Side-chain changes in a minibinder against a TPM domain protein

The starting design was a helical minibinder of 75 residues, modelled with its first, second and fourth helices against a TPM domain-containing protein from the Bacteroidota/Chlorobiota group. Every structure here is a prediction, and every verdict on binding was computed from those structures rather than measured.

Target sequence: MPKNYIRKYLSDDNLDTIVKKIYEAESKTSGEIRLSIRTKRGYREKDLTPRELAVAEFFNLGMNETRDKTGVLFYILFDEHRYEIIADAGINSRISDEEWKTLTSHITEYFKKEKYLEGILFVIEKIGSKLTEEFPVKSGDINELPNEVSIS

Starting design: SVEEAKRRFREKMRSMSNGELIEYLREYYEALKEGKELSAEELMKKAAKFAGIDDEDPEAVAAVFKLLLKIVKKQ

Computed backbone of the complex, before any changes:
């Protein structure tokens, strides 16, 4: 029942747009970007904080297994009005505290206006640009990622 | 106490950047994923040291380790 409530926030067309945006961003970098979206947390997750939930998803998706520690997860709990961006050590060391503050300020502004698609695309573009700058794709890299967006 | 131990563990994690936290948790993830010979006792002692709790309080240590397992291992 609750698993179909994501359409209150994002249409199927919105999800297709997000998948395409992630694919395009990843084509230019050796880093990996994933979006995990949820309306509600599960019963067994009641005792975890939103950050702990996001980190658990990061490990569950295997995002910690990149060569240069360049996995980035955008994690959204829509009904709780919470989001987290979990960046592995490699890419996290290349993003300043000021850059993090600017990024989160814009995301919060978009979500306050219920511009969820726009906020998600903004994150993908900004993180993707940073990954491209710091960890550009090398010749011969092929990136076919079947699980760019996880809905649970 | 179990509640105090969980609070200290979370306080420690809250003081860390996401990159630092991922690096710390990666050690547990790799040890558990590969089925290494490291005992649960060794991992529990490591978690207790991280949280700054007395490793002679087995209920407190077990509670912190259980929380850590929920994070690094999908259950």
């Amino acid at each position: 029942m609750p698993k179909n409530y994501i359409r209150k926030y994002l249409s199927d067309d919105n999800l297709d747009t997000i998948v395409k945006k992630i694919y395009e961003a990843e084509s230019k970098t050796s880093g990996e970007i994933r979006l995990s979206i949820r309306t509600k947390r599960g019963y067994r997750e009641k005792d975890l904080t939103p950050r702990e939930l996001a980190v658990a998803e990061f490990f569950n998706l295997g995002m910690n297994e990149t060569r240069d520690k360049t996995g980035v997860l955008f994690y959204i709990l829509f009904d709780e009005h919470r989001y987290e961006i979990i960046a592995d050590a490699g890419i996290n060391s290349r993003i300043s505290d000021e850059e993090w503050k600017t990024l989160t300020s814009h995301i919060t502004e978009y979500f306050k206006k219920e511009k969820y698609l726009e906020g998600i695309l903004f994150v993908i573009e900004k993180i993707g640009s940073k990954l491209t700058e710091e960890f550009p794709v090398k010749s011969g890299d092929i990136n076919e990622l079947p699980n760019e967006v996880s809905i649970s | 106490s179990v509640e105090e131990a969980k609070r200290r563990f979370r306080e420690k994690m809250r003081s860390m950047s996401n990159g630092e936290l991922i690096e710390y948790l990666r050690e547990y993830y790799e040890a558990l994923k590969e089925g290494k010979e490291l005992s649960a006792e060794e991992l529990m002692k490591k978690a207790a040291k991280f949280a700054g709790i007395d490793d002679e309080d087995p209920e407190a240590v077990a509670a912190v380790f259980k929380l850590l397992l929920k994070i690094v291992k999908k259950q």

The binder's second helix lay across a hydrophobic patch formed by the target's Val55, Phe58, Phe59 and Ile86, and reached its charged Glu65, Lys69 and Asp88. The first and fourth helices met the target around Asp47, Leu48 and Glu52. Each trial was built on the working design, meaning the best one up to that point.

Trial 1 was R10K/L21K. The binder's Arg10 had formed a salt bridge with the target's Glu52 and a hydrogen bond to its Asp47 backbone, while Leu21 grazed its Arg51 and Val55. The model said the pair greatly weakened the interface. No reliable pose emerged. Lysine at 21 may have put a charge uncomfortably near the target's arginine and valine, though neither change was tested alone.

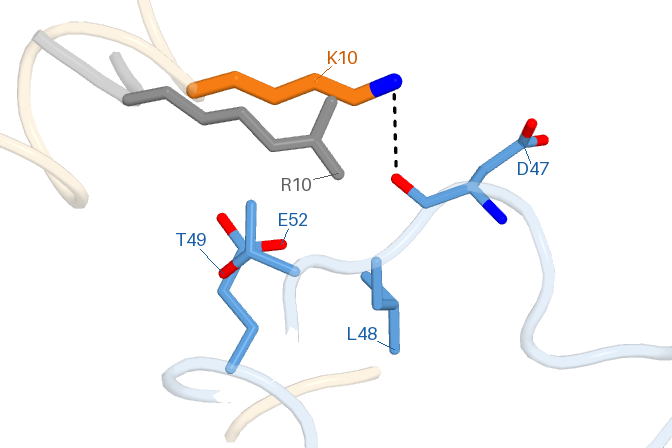
R10K near the target's Asp47, Thr49 and Glu52, with the old side chain gray, the new one orange and target residues blue. Here and below, any dashes link polar atoms that lie close in one sampled model; the text counts only contacts that most of the models share.

Trial 2 was N18M/I22E. The binder's Asn18 had hydrogen-bonded to the target's Arg51 and Ile85 backbone, and Ile22 had sat in the hydrophobic patch. Relative to the working design, the predicted association was much weaker, and the binder could not be placed with confidence. Methionine cannot replace an amide's hydrogen bonds and a carboxylate is costly to bury, so either change could have been responsible.

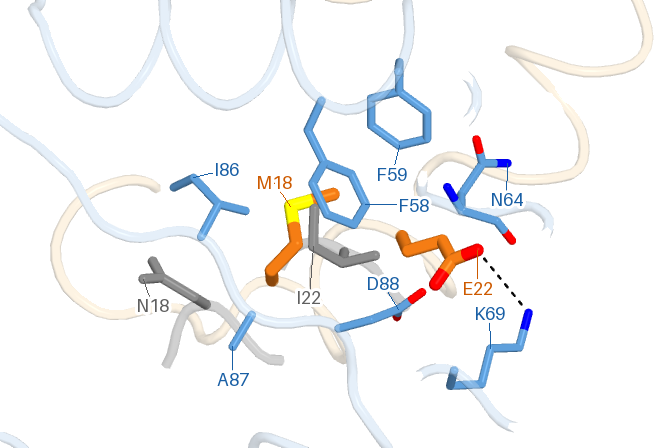
I22E and N18M with the target's Phe58, Phe59, Ile86 and Asp88.

Trial 3, L21F/L67Y, replaced two binder leucines that had only skimmed the target, Leu21 at Arg51 and Val55 and Leu67 at Leu48 and Glu52. Judged against the working design, it conferred sharply diminished predicted binding. Both rings made contacts, and Tyr67 hydrogen-bonded to the target's Glu52, but Ile22 lost the target's Phe58 and Phe59. The added bulk may have levered the binder off the patch.

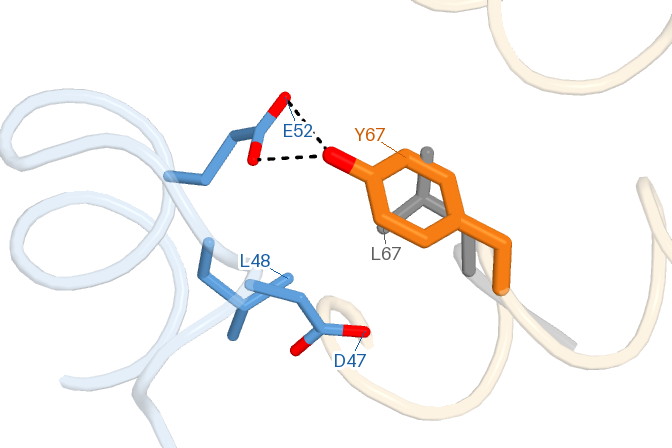
L67Y beside the target's Asp47, Leu48 and Glu52.

Trial 4 was L25N/K74R. The binder's Leu25 had rested on the target's Phe59, and Lys74 had brushed its Asn60. The pair seemed to hurt predicted binding badly. The model offered no trustworthy pose, so there were no contacts to explain the loss or assign it to one change.

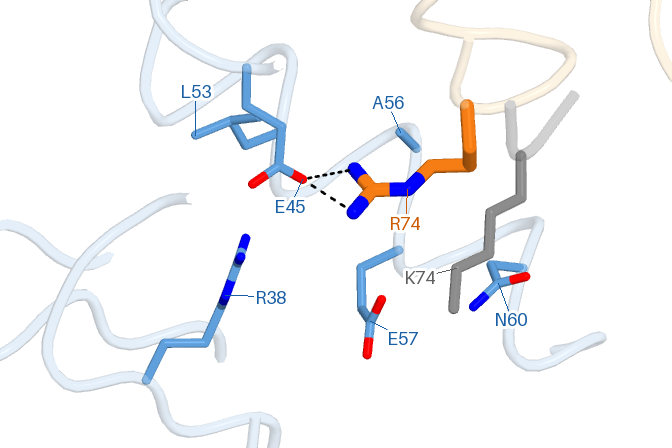
K74R with the target's Ala56, Glu57 and Asn60.

Trial 5 was I22T/K70R. Ile22 had filled the patch, and the binder's Lys70 had paired with the target's Asp47 and lain against its Leu48. The model said the interface weakened. Arg70 kept both contacts and added a hydrogen bond to the target's Arg44 backbone. Thr22 hydrogen-bonded to the target's Asp88 but kept only Phe58 of the patch, which made lost hydrophobic cover the likelier cause.

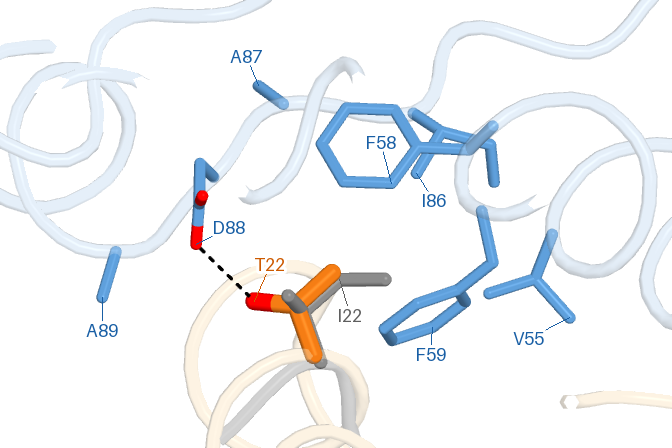
I22T among the target's Val55, Phe58, Phe59, Ile86 and Asp88.

Trial 6, V72I/K74R, changed two binder residues that had just reached the target's Phe59 and Asn60, respectively. The predicted association was essentially unaltered, and the working design stayed. Both larger side chains now packed against those partners, so closer contact at this edge apparently bought little. Arg74 was evidently tolerable in this pairing.

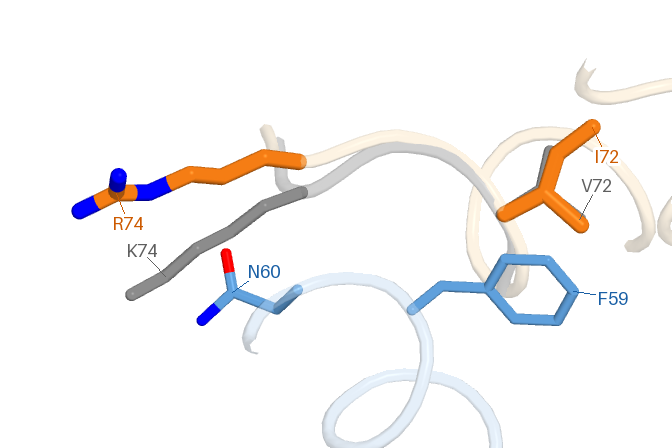
K74R and V72I next to the target's Phe59 and Asn60.

Trial 7 was L25V/R26H. Leu25 had touched the target's Phe59, while the binder's Arg26 had formed a salt bridge with its Asp88 and a hydrogen bond to its Asn64 backbone. Predicted binding was greatly diminished. Val25 reached the target's Val55 and Phe59, and His26 met Phe59 and hydrogen-bonded to Asn64. The salt bridge was gone, plausibly because histidine is shorter and mostly uncharged.

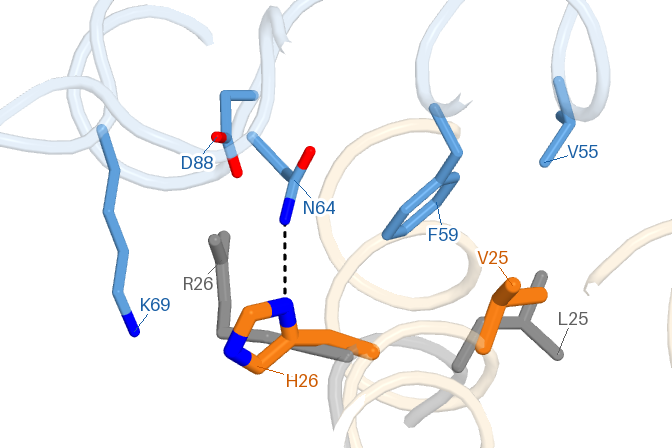
R26H and L25V with the target's Val55, Phe59, Asn64 and Asp88.

Trial 8 was S17F/L21F, at two binder positions that had lightly touched the target's Arg51. It seemed to hurt modelled binding severely. Phe17 made little contact and Phe21 lay against the target's Arg51 and Val55, while the binder's Met13 and Met16 both lost their backbone hydrogen bonds to Arg51. As in trial 3, a ring at 21 accompanied losses nearby, suggesting crowding.

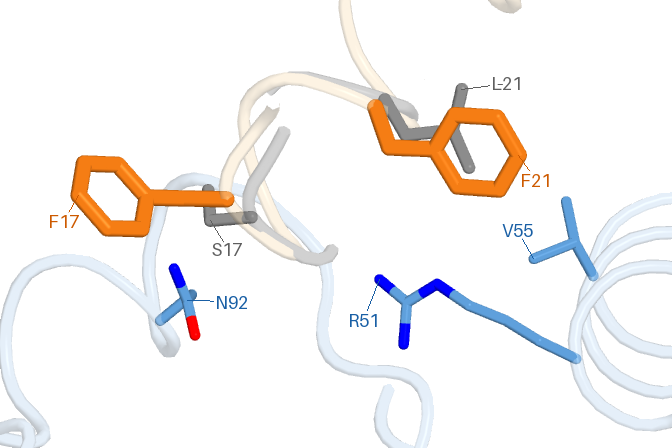
L21F and S17F near the target's Arg51, Val55 and Asn92.

Trial 9 was R10H/E23D. Arg10 had paired with the target's Glu52, and the binder's Glu23 had paired with its Lys69 and touched its Ala89, close to the like charge of Asp88. The model said the interface strengthened, and this became the working design. His10 hydrogen-bonded to the target's Glu52 and Asp47 backbone. Asp23 kept the Lys69 salt bridge, though still near Asp88. The shorter side chains may have let the binder settle, since Ile22, Tyr29 and Leu67 all gained contacts, but the credit belonged to the pair.

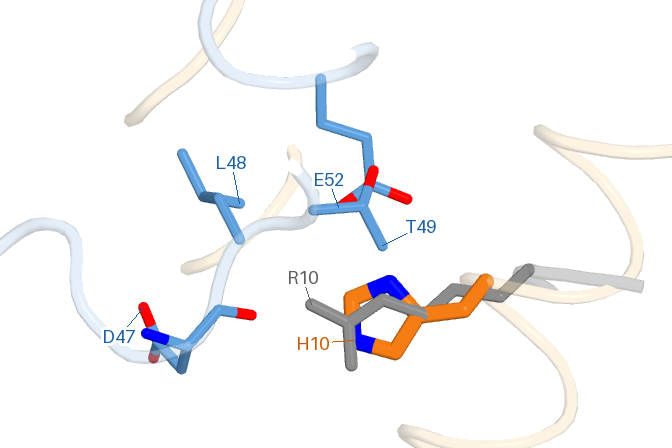
R10H beside the target's Asp47, Thr49 and Glu52.

Trial 10, L25I/R26L, again replaced the leucine on the target's Phe59 and the arginine paired with its Asp88. Relative to the new working design, the predicted association was far weaker. Both new residues touched Phe59, but Leu26 could make none of the arginine's polar bonds, and the binder's Tyr29 lost the target's Asn64 and Glu65. With trial 7, this pointed to Arg26, although both trials also put a β-branched residue, less comfortable in a helix, at 25.

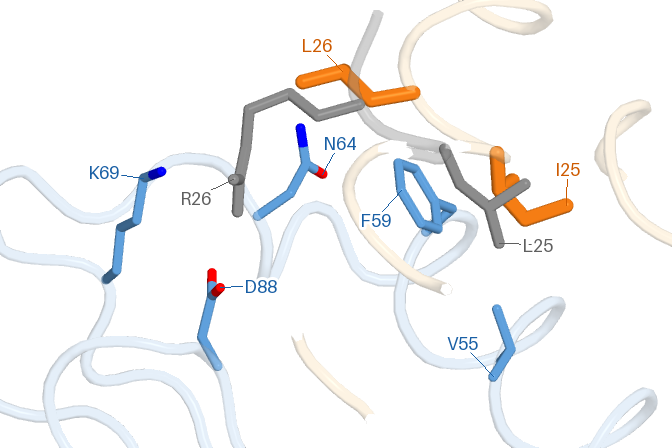
R26L and L25I with the target's Val55, Phe59, Asn64 and Asp88.

Trial 11 was G19R/K74L. The binder's Gly19 had sat in light contact with the target's Ala87 to Ala89 and Asn92, and Lys74 had grazed its Phe59 and Asn60. Expected binding fell steeply. Arg19 found only glancing contacts and Leu74 nothing steady, while Asp23 lost its salt bridge and Ile22 lost the target's Phe59. A long side chain in place of glycine may have pushed the second helix away.

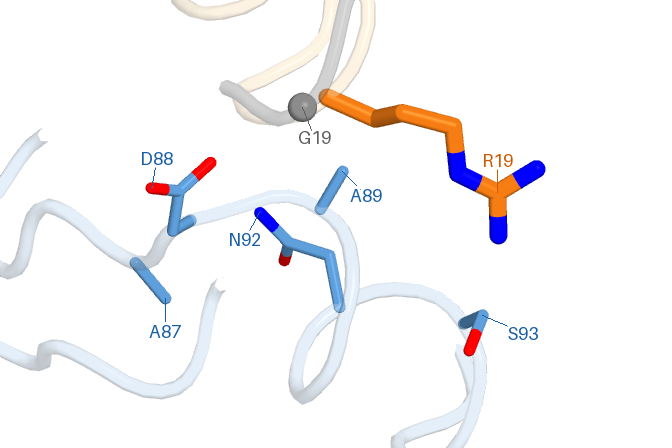
G19R near the target's Asp88, Ala89, Asn92 and Ser93.

Trial 12 was L25N/Y29A. Both binder residues had rested on the target's Phe59, and Tyr29 had also touched its Asn64 and hydrogen-bonded to its Glu65. The pair seemed neutral for predicted binding and was not kept. Asn25 and Ala29 both still reached Phe59, suggesting that the tyrosine's other contacts were dispensable. Each change from trial 4 had now been tolerated in another setting, leaving that result unexplained.

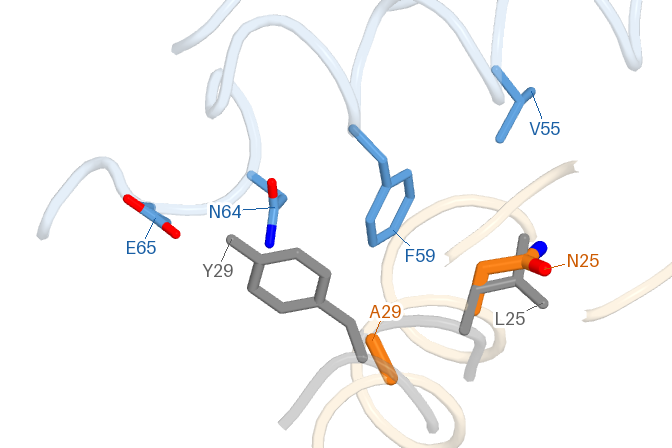
Y29A and L25N with the target's Phe59, Asn64 and Glu65.

Trial 13 was H10K/Y29R. His10 had hydrogen-bonded to the target's Asp47 backbone and Glu52, and Tyr29 had spanned its Phe59, Asn64 and Glu65. The model said the interface was left about as strong, so the working design stood. Lys10 kept the backbone bond and formed a salt bridge with Glu52, while Arg29 packed against Phe59 and bonded to its backbone. Lysine's acceptability at 10 cast more suspicion on L21K in trial 1.

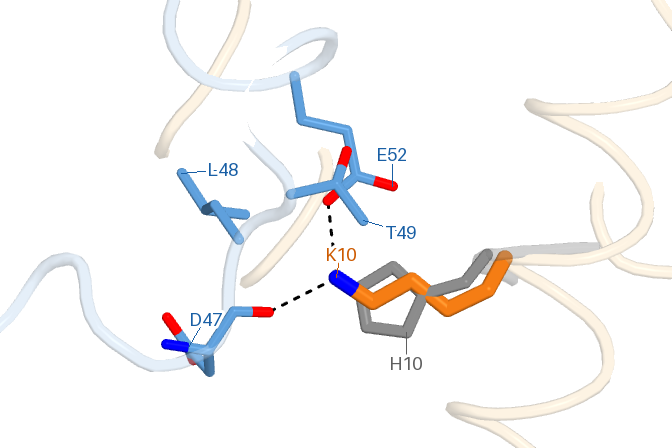
H10K beside the target's Asp47, Thr49 and Glu52.

Trial 14 was D23F/I71L. Asp23 had paired with the target's Lys69, and the binder's Ile71 had nestled among its Leu48, Glu52, Val55 and Ala56. The predicted association weakened markedly. Phe23 found no stable partner, and Leu71 kept only Leu48 and Glu52. Both the lost charge pair and the differently branched side chain probably cost something.

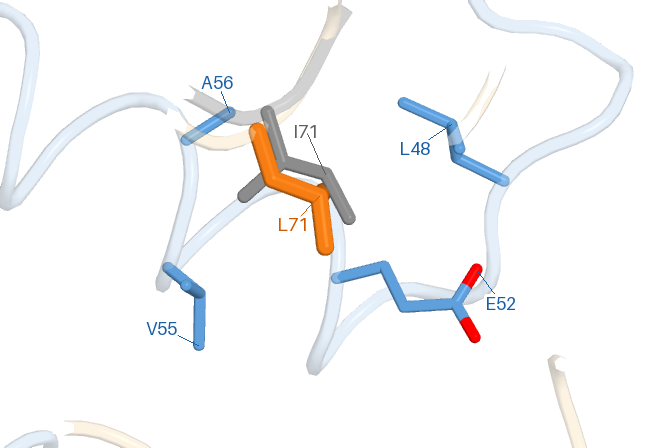
I71L with the target's Leu48, Glu52, Val55 and Ala56.

Trial 15, N18Y/I71M, replaced the asparagine bonded to the target's Arg51 and Ile85 backbone, along with the same isoleucine. Judged against the working design, it conferred diminished predicted binding. Tyr18 spread over a broad surface and hydrogen-bonded to the target's Glu84, but gave up both original bonds. Met71 kept only the target's Glu52 and Val55. Wider contact apparently did not repay those losses.

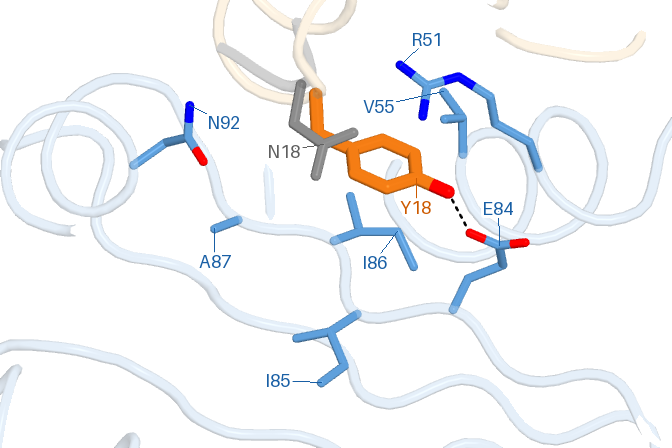
N18Y among the target's Arg51, Val55, Glu84, Ile85 and Ile86.

Trial 16 was I22N/I71A. Ile22 had covered the target's Phe58, Phe59, Ile86 and Asp88, and Ile71 the surface around its Val55. The pair seemed to hurt predicted binding heavily. Asn22 left the hydrophobic residues and bonded to the target's Ala87 backbone, while Ala71 scarcely reached the surface. The likely cause was the loss of nonpolar packing at both sites.

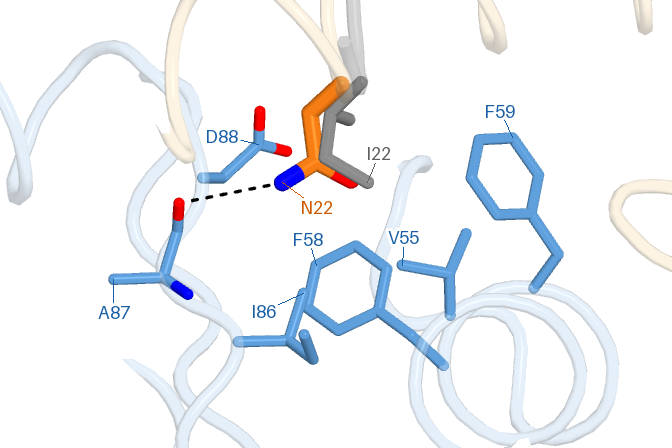
I22N with the target's Phe58, Phe59, Ile86, Ala87 and Asp88.

Trial 17 was A40R/K70M. The binder's Ala40 had made no lasting target contact, while Lys70 had paired with the target's Asp47, bonded to its Arg44 backbone and lain against its Leu48. The model said the interface strengthened, and both changes were carried forward. Arg40 stayed clear of the target, Met70 kept only Leu48, and the binder's Lys6 took up a salt bridge with Asp47. Methionine may suit the leucine better than a charged residue does, though an indirect effect of Arg40 could not be excluded.

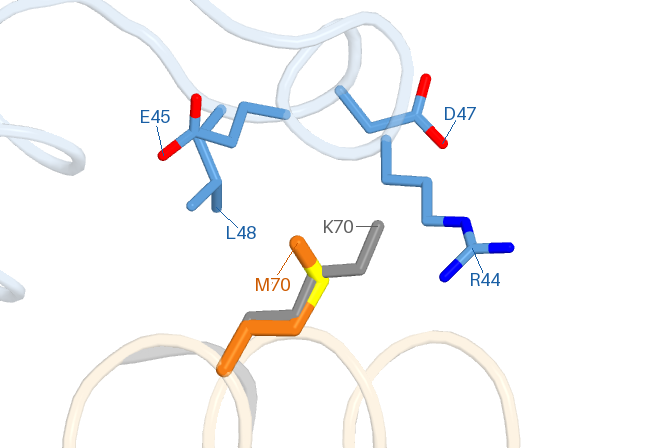
K70M near the target's Arg44, Asp47 and Leu48.

Trial 18 was M16I/L25F. The binder's Met16 had bonded through its backbone to the target's Arg51, and Leu25 had rested on its Phe59. Relative to the updated working design, the predicted association weakened. Ile16 kept the bond and Phe25 added the target's Val55, but the binder's Lys6, Tyr29 and Val72 each lost an interaction. The ring may have crowded its neighbors around Phe59.

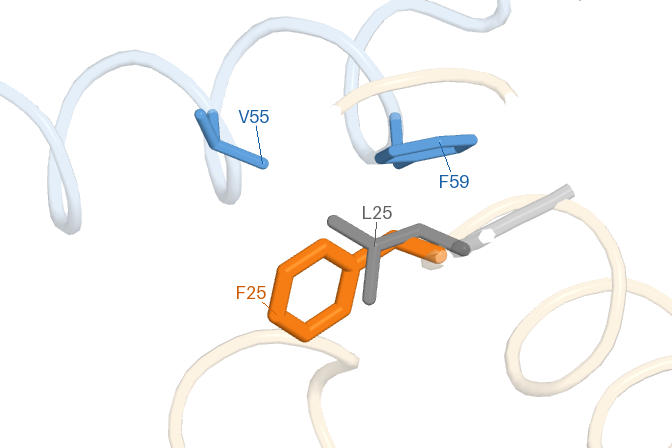
L25F against the target's Val55 and Phe59.

Trial 19 was M13F/D23Y. The binder's Met13 had touched the target's Glu52 and bonded through its backbone to Arg51, and Asp23 had paired with the target's Lys69. The changes conferred diminished predicted binding. Phe13 kept the bond and widened its contact, but Tyr23 held nothing steadily and Ile22 lost the target's Ile86. As in trial 14, losing the acid at 23 was a plausible cause.

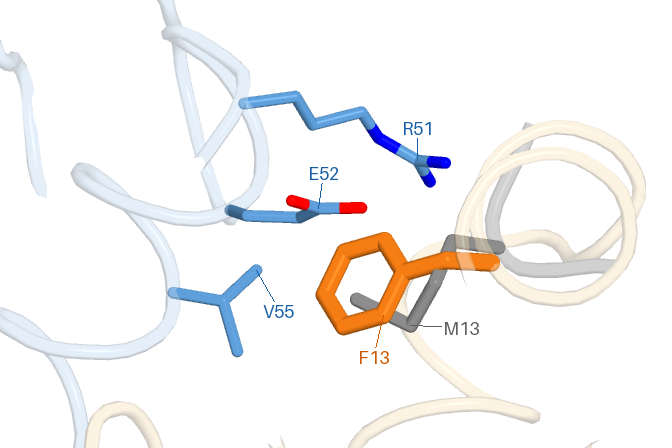
M13F beside the target's Arg51, Glu52 and Val55.

The best design overall came from trial 17 and carried R10H/E23D/A40R/K70M. Its predicted binding was far better than the start's, and its interface was modelled with confidence.

Final design: SVEEAKRRFHEKMRSMSNGELIDYLREYYEALKEGKELSREELMKKAAKFAGIDDEDPEAVAAVFKLLLMIVKKQ

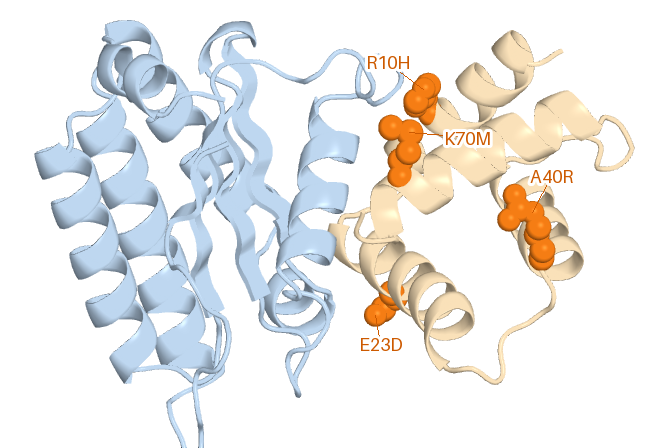
The final complex, with the target pale blue, the binder pale orange and the side chains that differ from the start as orange spheres.

Because the changes came in pairs, single-position preferences remain inferences. The predictions favor isoleucine at binder position 22, on the target's Phe58 and Ile86, and at 71, on its Leu48, Val55 and Ala56. Around these they favor specific polar partners: Asn18 for the target's Arg51 and Ile85 backbone, an acid at 23 for its Lys69, Arg26 for its Asp88, and histidine or lysine at 10 for its Glu52 and Asp47 backbone. The binder backbone at 13 and 16 should stay within reach of the target's Arg51. Methionine at 70 appears to suit the target's Leu48, while positions 29 and 72 look more forgiving.

The predictions disfavor polar residues at 22, aromatics at 23, bulk at 19, and a ring or positive charge at 21. Larger side chains often gained contacts of their own while the design as a whole was predicted to bind less well, so the models favor compact changes that leave the two isoleucines and their polar neighbors seated.